Target (large ribosomal subunit protein bL21, from Acidobacteriota): MSYAVISAGGKQHKVAVGDQIRVEKMEAGVGDKVTFDQVLALQTDGGLQVGRPVLKGARVVGRVVAQDKAKKVLIFKKKRRKQYRRTRGHRQPFTAVVVEEIHAG
Starting binder (a nanobody): QVQLVESGGSLVQPGGSLRLSCAASGRTSSLLGMGWFRQAPGKEREFVAAISFILGTINYADSAKGRFTLSRDNTKNTVYLQMNSLKPDDTAVYYCAASLFVNRYSKTLRPDYWGQGTQVTVSS

Predicted structure:
């Protein structure tokens, strides 16, 4: 399976054309194109290229499909006398992007 | 830079077979696809077949389906076009093409590099 590895919002994402990924919130409207130019690796049938730290000239282009918040994250704490679980809601903002193009550089 | 060298173009009789090859050299690890176009005298260059190295798909023009087979040798960065049941309408200069680009919607190749072409003539 061929893919690219990109860095977006300080996190790495393994992506193929057609994938939907969630990245750290970006300032873009739904339907806008966004470009990820921090391509760390590119796996093809011809082999793996690894950047040092990035593949120069390579980029991944996606299209914003949503600006939303993640589902609540459950945070667990134990208390010494009883098994005690405490749920706290937190919703991380994200931008959902469909990968449309890969440019090798 | 990528350089493409075609070979295998020849004169053949109708119904015959021919195998074209295209060897890529230079910065080939950056290629995302390779394929073939052709141009008959007085006509526009048209897509024949391509393979995406990142999607793993092979796409053929309608005129090639069932008669032409695209294949590749990953170790030599070479693609082949096996052409069977050749017709006079297949007479053209066949160009190898290579791309640094892939798009989820396109069924063809968007060439960044071209070879110089190899002549295929189908004549009795």

Residues are numbered sequentially along each chain as shown, not by an antibody scheme. Every structure and every binding effect described here is computed; none has been measured in a laboratory.

The site combines a target strand, Val98 to His103, with nearby loops and strand residues such as Ser2, Val17, Asp45 and Gln49. It is mixed in character: Val17, Ile102 and Ala104 are nonpolar, while Asp45, Glu100 and Glu101 are acidic. In the starting model, the binder's CDR3 runs along the strand, pairing backbone to backbone through Leu100, Val102 and Arg104. CDR1 sits near target Gln49 and Ala104, and CDR2 near target Ser2, Val17 and Asp45. Framework Arg72 forms a salt bridge with target Asp45.

Each round changes the best design so far, which at first is the starting binder.

## Round 1: position 31

Q: L31I reshapes a nonpolar CDR1 side chain without changing its size. The old Leu31 has no steady contact with the target. Does the new shape matter?

A: It is about an equal predicted binder, so Leu31 stays. Ile31 only brushes target Thr44, while the binder's Leu100 loses its packing on target Ala104. So similar a side chain, at a spot with little contact, probably has little to change.

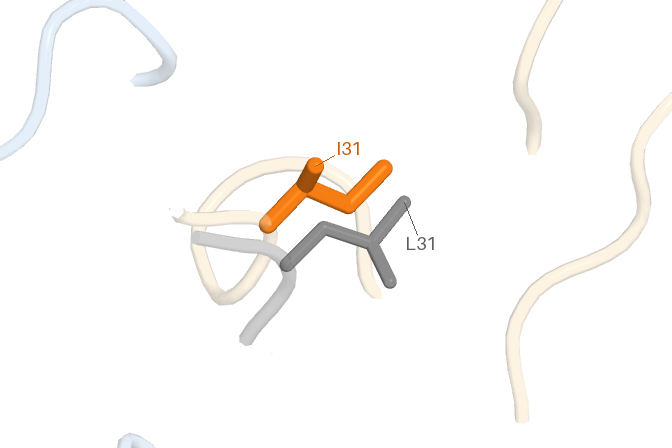
Close-up of L31I, with the old side chain gray and the new one orange; no target residue is close enough to be drawn. Each close-up shows one of several predicted models, with close polar atoms joined by dashes; the text goes by what most predictions agree on, which may be fewer bonds.

## Round 2: positions 54 and 101

Q: Two mutations arrive together, I54T in CDR2 and F101L in CDR3. Ile54 makes a backbone hydrogen bond to target Ser2 and packs against target Ser2 and Ile102. Phe101 packs against target Glu101 and His103. Can smaller side chains serve here?

A: The pair is a far poorer predicted binder and is dropped. The model finds no reliable placement for it, so there are no new contacts to read. Lost nonpolar and aromatic surface may be to blame, but the round cannot say which mutation matters more.

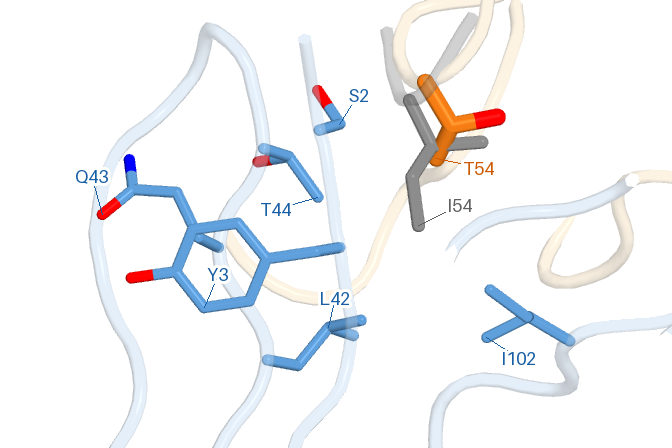
Close-up of I54T, with target Ser2, Tyr3, Leu42, Gln43, Thr44 and Ile102.

## Round 3: position 56

Q: G56D puts a negative charge into CDR2, where Gly56 has no steady target contact. Target Asp45 is nearby. Will the charge tell?

A: This mutant is neither clearly better nor clearly poorer as a predicted binder, and Gly56 stays. Asp56 does sit close to target Asp45, a like charge. Repulsion would be expected, but if present it is too weak to shift the prediction.

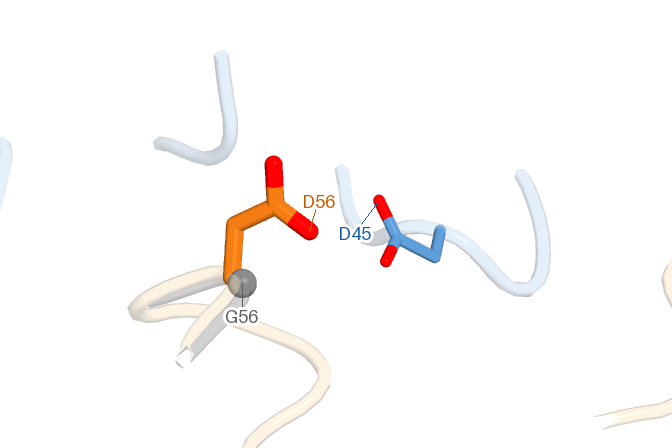
Close-up of G56D, with target Asp45.

## Round 4: position 101

Q: F101Y keeps the CDR3 ring and adds a hydroxyl group. Phe101 packs against target Glu101 and His103. What might one polar group do?

A: With Tyr101 the design is a better predicted binder, and the mutation is carried forward. The new ring packs on the same target residues, though the binder's Ile54 loses its packing on target Ile102. A likely reason is that a hydroxyl suits these polar neighbors better than a purely nonpolar ring.

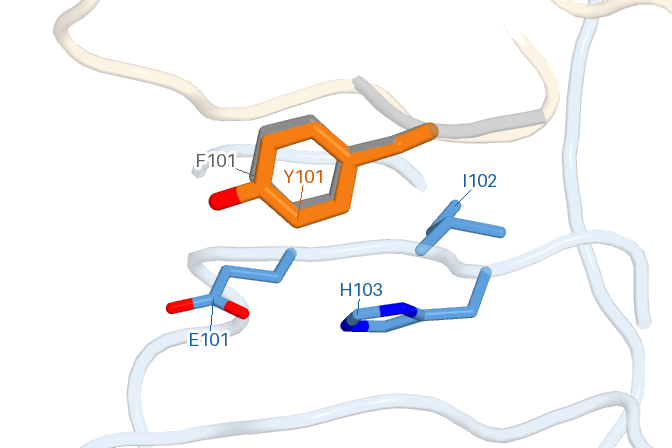
Close-up of F101Y, with target Glu101, Ile102 and His103.

## Round 5: position 110

Q: R110Q swaps a positive CDR3 side chain for a neutral polar one. Arg110 makes only light contact with target His103. Is it expendable?

A: Losing it gives a far poorer predicted binder, so Arg110 stays. The mutant has no trustworthy pose. So light a contact does not explain so large a drop, and the cause remains open.

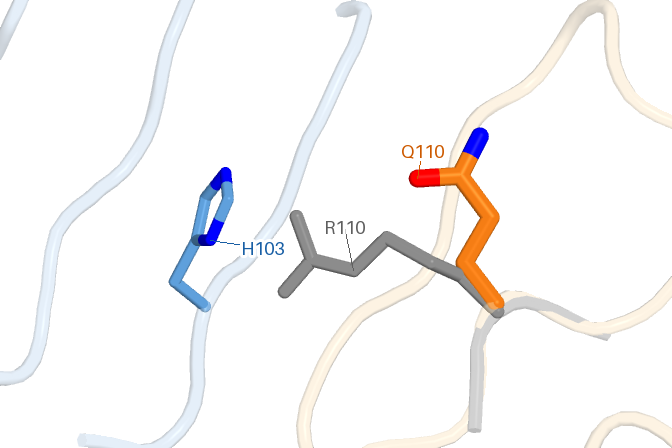
Close-up of R110Q, with target His103.

## Round 6: position 30

Q: S30D replaces a small, neutral CDR1 residue with an acidic one. Ser30 lightly touches target Gln49 and Ala104. Does this spot accept a negative charge?

A: The Asp30 version is a far poorer predicted binder and is set aside. Its placement is too uncertain to show contacts. A charge beside nonpolar Ala104 and uncharged Gln49 may simply be poorly matched.

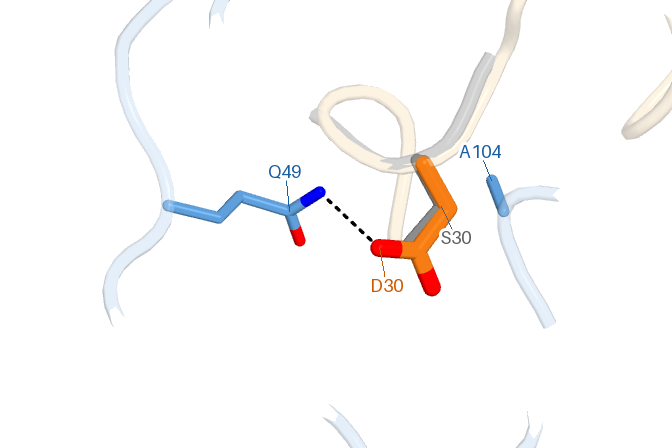
Close-up of S30D, with target Gln49 and Ala104.

## Round 7: position 32

Q: L32V trims a nonpolar CDR1 side chain. Leu32 packs against target Ile102 and Ala104. Is valine large enough?

A: Apparently not: this is a far poorer predicted binder, and Leu32 is retained. No dependable pose emerges. The smaller side chain probably covers less of the nonpolar surface that leucine fills.

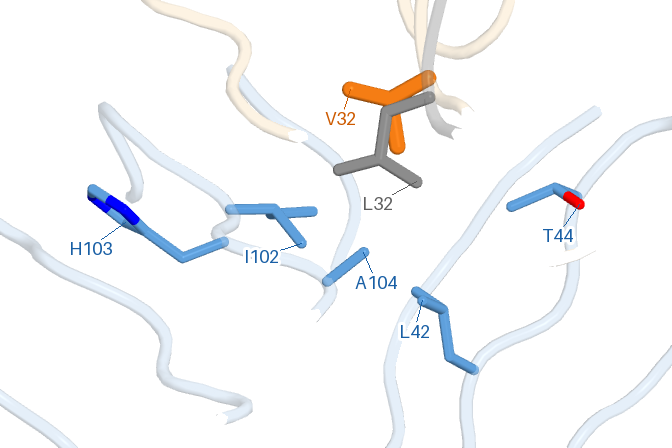
Close-up of L32V, with target Leu42, Thr44, Ile102, His103 and Ala104.

## Round 8: position 30

Q: S30V returns to the CDR1 residue that lightly touches target Gln49 and Ala104, this time with a nonpolar side chain. Is polarity needed here?

A: The prediction hardly moves, making this a comparable predicted binder, and Ser30 stays. Val30 packs against target Gln49. Its extra nonpolar surface may make up for the lost hydroxyl.

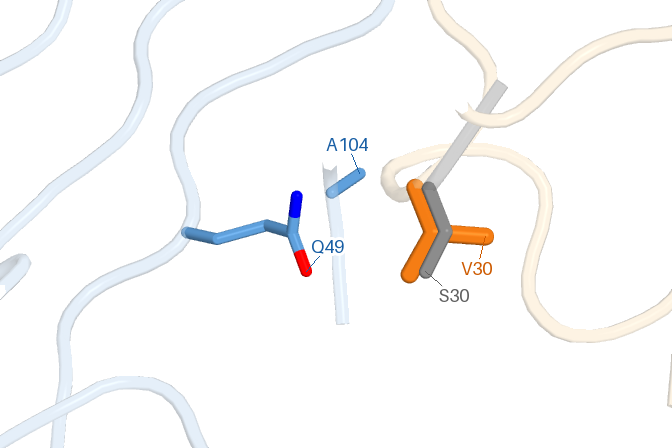
Close-up of S30V, with target Gln49 and Ala104.

## Round 9: position 55

Q: L55D exchanges a nonpolar CDR2 side chain for a charged one. Leu55 packs against target Val17. How does an acid fare there?

A: It makes a far poorer predicted binder, so Leu55 remains. The model cannot place the mutant with confidence. A charged group is a poor partner for nonpolar Val17, which plausibly contributes.

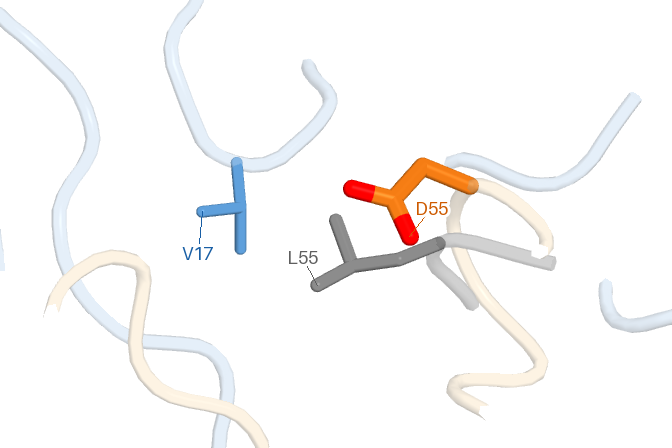
Close-up of L55D, with target Val17.

## Round 10: positions 29 and 102

Q: S29T in CDR1 and V102M in CDR3 are made together. Ser29 packs on target Gln49 and gives it a backbone hydrogen bond. Val102 packs on target Ile102 and pairs with it backbone to backbone. Are these modest swaps harmless?

A: Together they yield a far poorer predicted binder, and neither is kept. No reliable pose is available. Both side chains grow, so crowding is possible, but nothing here confirms it or separates the two.

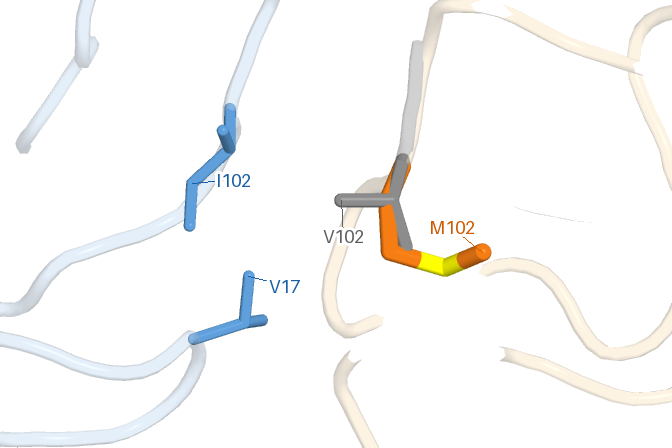
Close-up of V102M, with target Val17 and Ile102.

## Round 11: positions 32 and 100

Q: L32M in CDR1 is paired with L100P in CDR3. Leu32 packs on target Ile102 and Ala104. Leu100 also packs on Ala104 and pairs with its backbone. What happens when both change?

A: The double mutant is a far poorer predicted binder and goes no further. It has no settled pose. Proline lacks the backbone N–H that other residues can use in strand pairing, a possible cause, though the share due to Met32 is unknown.

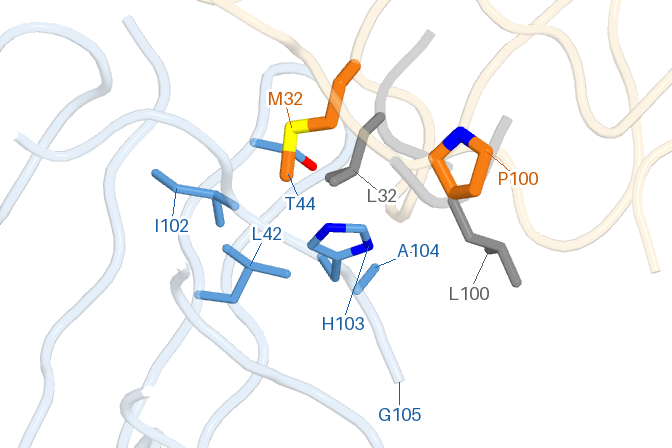
Close-up of L32M and L100P, with target Leu42, Thr44, Ile102, His103, Ala104 and Gly105.

## Round 12: positions 29 and 105

Q: S29R and Y105W enlarge a CDR1 and a CDR3 side chain. Ser29 packs on target Gln49 and gives it a backbone hydrogen bond. Tyr105 packs on target Glu100 and hydrogen-bonds to it. Does size repay any lost polar contact?

A: The pair is a better predicted binder, and both mutations are carried forward. Arg29 still packs on Gln49 and Trp105 on Glu100, although neither old hydrogen bond appears. Broader packing may compensate, but the credit cannot be divided.

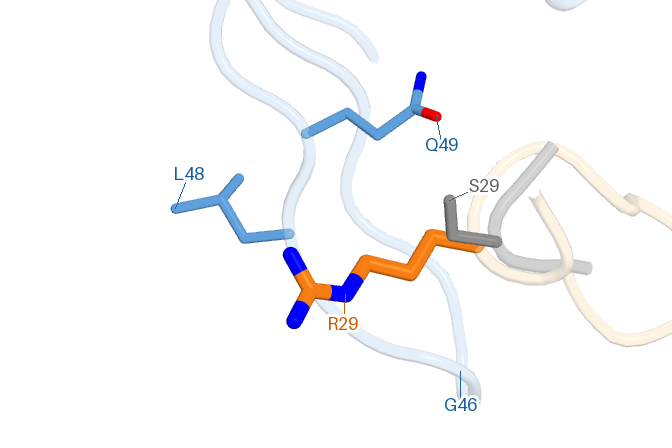
Close-up of S29R, with target Gly46, Leu48 and Gln49.

## Round 13: positions 30 and 101

Q: S30K in CDR1 comes with Y101S in CDR3. In the best design so far, Ser30 hydrogen-bonds to target Gln49. Tyr101 hydrogen-bonds to target Glu101 and packs on it and His103. Can serine stand in for tyrosine while lysine takes position 30?

A: The combination is a far poorer predicted binder, and both mutations are discarded. Its pose is unreliable. Serine keeps a hydroxyl but loses the ring, a likely part of the problem; the effect of Lys30 cannot be isolated.

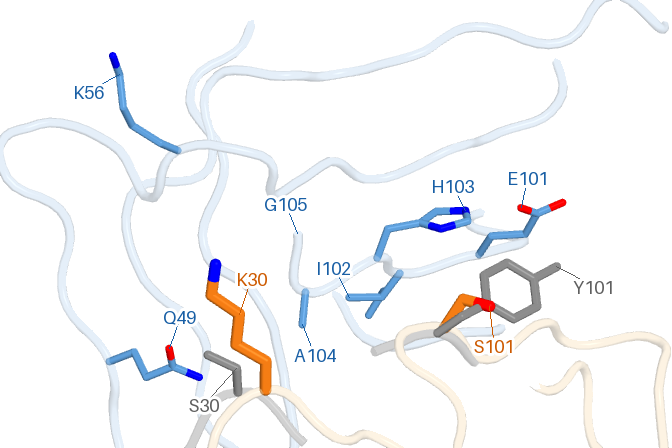
Close-up of Y101S and S30K, with target Gln49, Lys56, Glu101, Ile102, His103, Ala104 and Gly105.

## Round 14: position 102

Q: V102Y places a large aromatic side chain in the middle of CDR3. Val102 packs on target Ile102 and pairs with its backbone. Is there room for a ring?

A: The Tyr102 design is a far better predicted binder, and the mutation is carried forward. Tyr102 keeps the backbone pairing and packs on target Val17. Elsewhere, Arg29 regains a backbone hydrogen bond to target Gln49, and Phe53 and Ile54 gain backbone hydrogen bonds to target Asp45 and Ser2; Ile54 loses packing on target Thr44. The larger ring probably helps by covering nonpolar Val17.

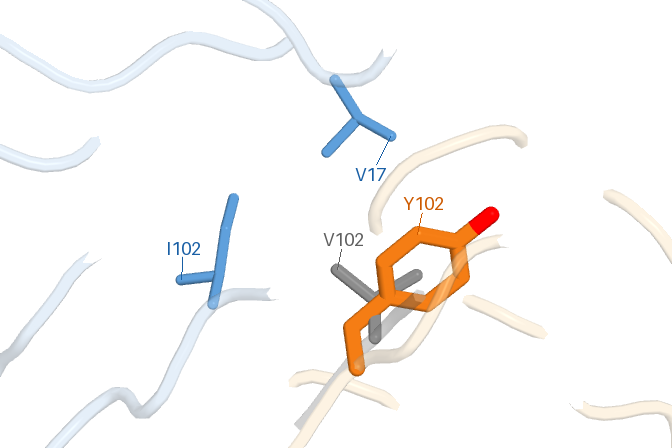
Close-up of V102Y, with target Val17 and Ile102.

## Round 15: position 27

Q: R27Y replaces a positive CDR1 side chain with an aromatic one. Arg27 lightly touches target Gln49. Could tyrosine do more?

A: As a predicted binder it is on a par with the best design so far, so Arg27 stays. Tyr27 hydrogen-bonds to Gln49, but Ser30 loses its own bond there. Framework Lys76 also gains contact with target Asp45. These gains and losses may roughly cancel.

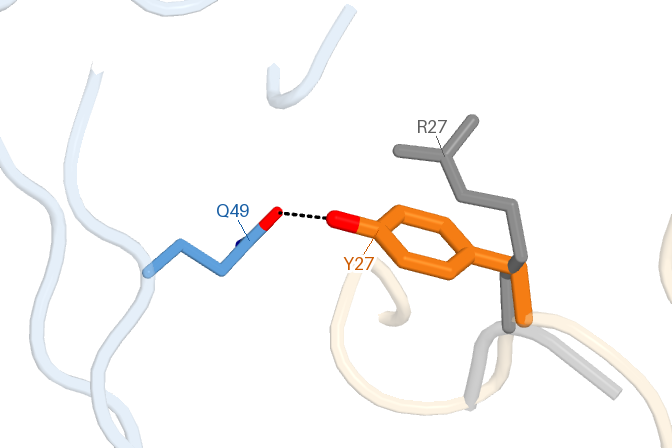
Close-up of R27Y, with target Gln49.

## Round 16: position 101

Q: Y101L removes both ring and hydroxyl from CDR3. Tyr101 hydrogen-bonds to target Glu101 and packs on it and His103. Will a nonpolar side chain suffice?

A: On its own, this mutation makes a far poorer predicted binder, and Tyr101 stays. Leu101 still packs on His103 but loses its contacts with Glu101. Leucine has no polar group to offer that acid, which probably matters.

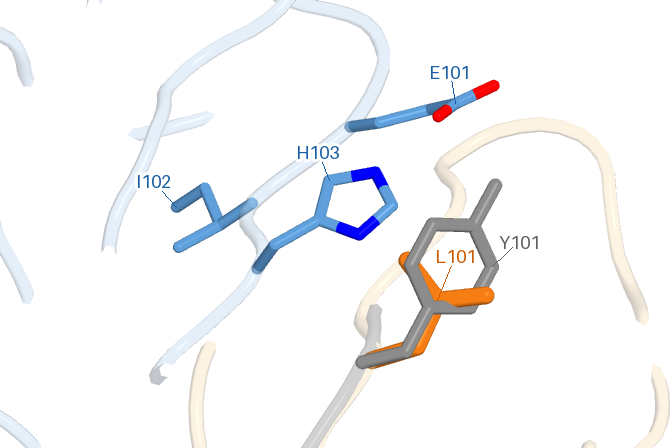
Close-up of Y101L, with target Glu101, Ile102 and His103.

## Round 17: positions 100 and 101

Q: L100Y and Y101F shift the hydroxyl-bearing ring one place along CDR3. Leu100 packs on target Ala104 and pairs with its backbone. Tyr101 packs on target Glu101 and His103 and hydrogen-bonds to Glu101. Does the exchange balance?

A: It does not; the result is a far poorer predicted binder, and both mutations are rejected. Tyr100 keeps the old contacts with Ala104, and Phe101 still packs on its neighbors but loses the hydrogen bond. Arg29 also stops packing on target Gln49. The missing hydroxyl at 101 likely contributes, but the effect of Tyr100 is not separated.

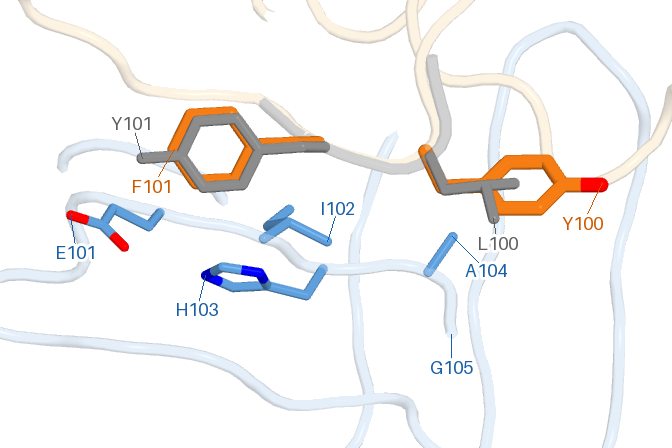
Close-up of L100Y and Y101F, with target Glu101, Ile102, His103, Ala104 and Gly105.

## What this target wants

The overall best is the design from round 14, carrying S29R, F101Y, V102Y and Y105W. It is a far better predicted binder than the starting design.

Final binder: QVQLVESGGSLVQPGGSLRLSCAASGRTRSLLGMGWFRQAPGKEREFVAAISFILGTINYADSAKGRFTLSRDNTKNTVYLQMNSLKPDDTAVYYCAASLYYNRWSKTLRPDYWGQGTQVTVSS

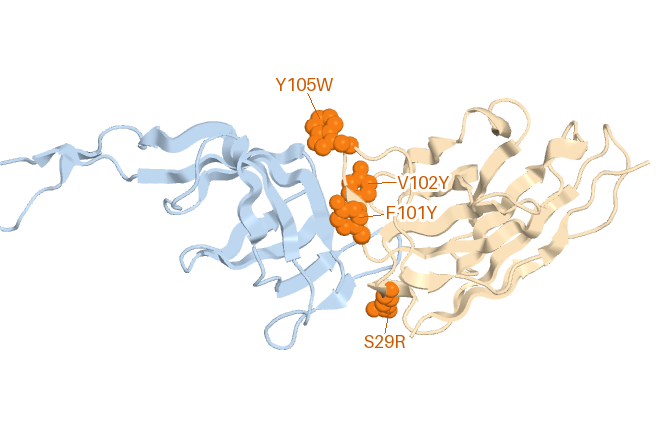
The whole final complex, with the target pale blue, the binder pale orange, and the side chains that differ from the start as orange spheres.

The predictions favor a CDR3 that pairs with the target strand and presents aromatic side chains. Position 101 wants a ring with a hydroxyl, beside target Glu101 and His103: phenylalanine is poorer and leucine far poorer. Position 102 favors tyrosine, which packs on target Val17. Tryptophan at 105, against target Glu100, and arginine at 29, against target Gln49, look favorable together, but their separate worth is unknown.

Leucine suits position 32, facing target Ile102 and Ala104, and valine there is best avoided. Position 55 should not carry an acid near Val17. Position 30 accepts serine or valine but not aspartate. Arg110 should stay, though its contacts do not show why. Leu100 pairs with target Ala104, and its replacements were tried only alongside other mutations, so its needs are less certain. Arg72 and Arg104, near target Asp45 and Glu100, were never varied; their positive charges suit acidic surroundings.

Positions 27, 31 and 56 tolerate the single changes tried, so they offer freedom rather than clear gains.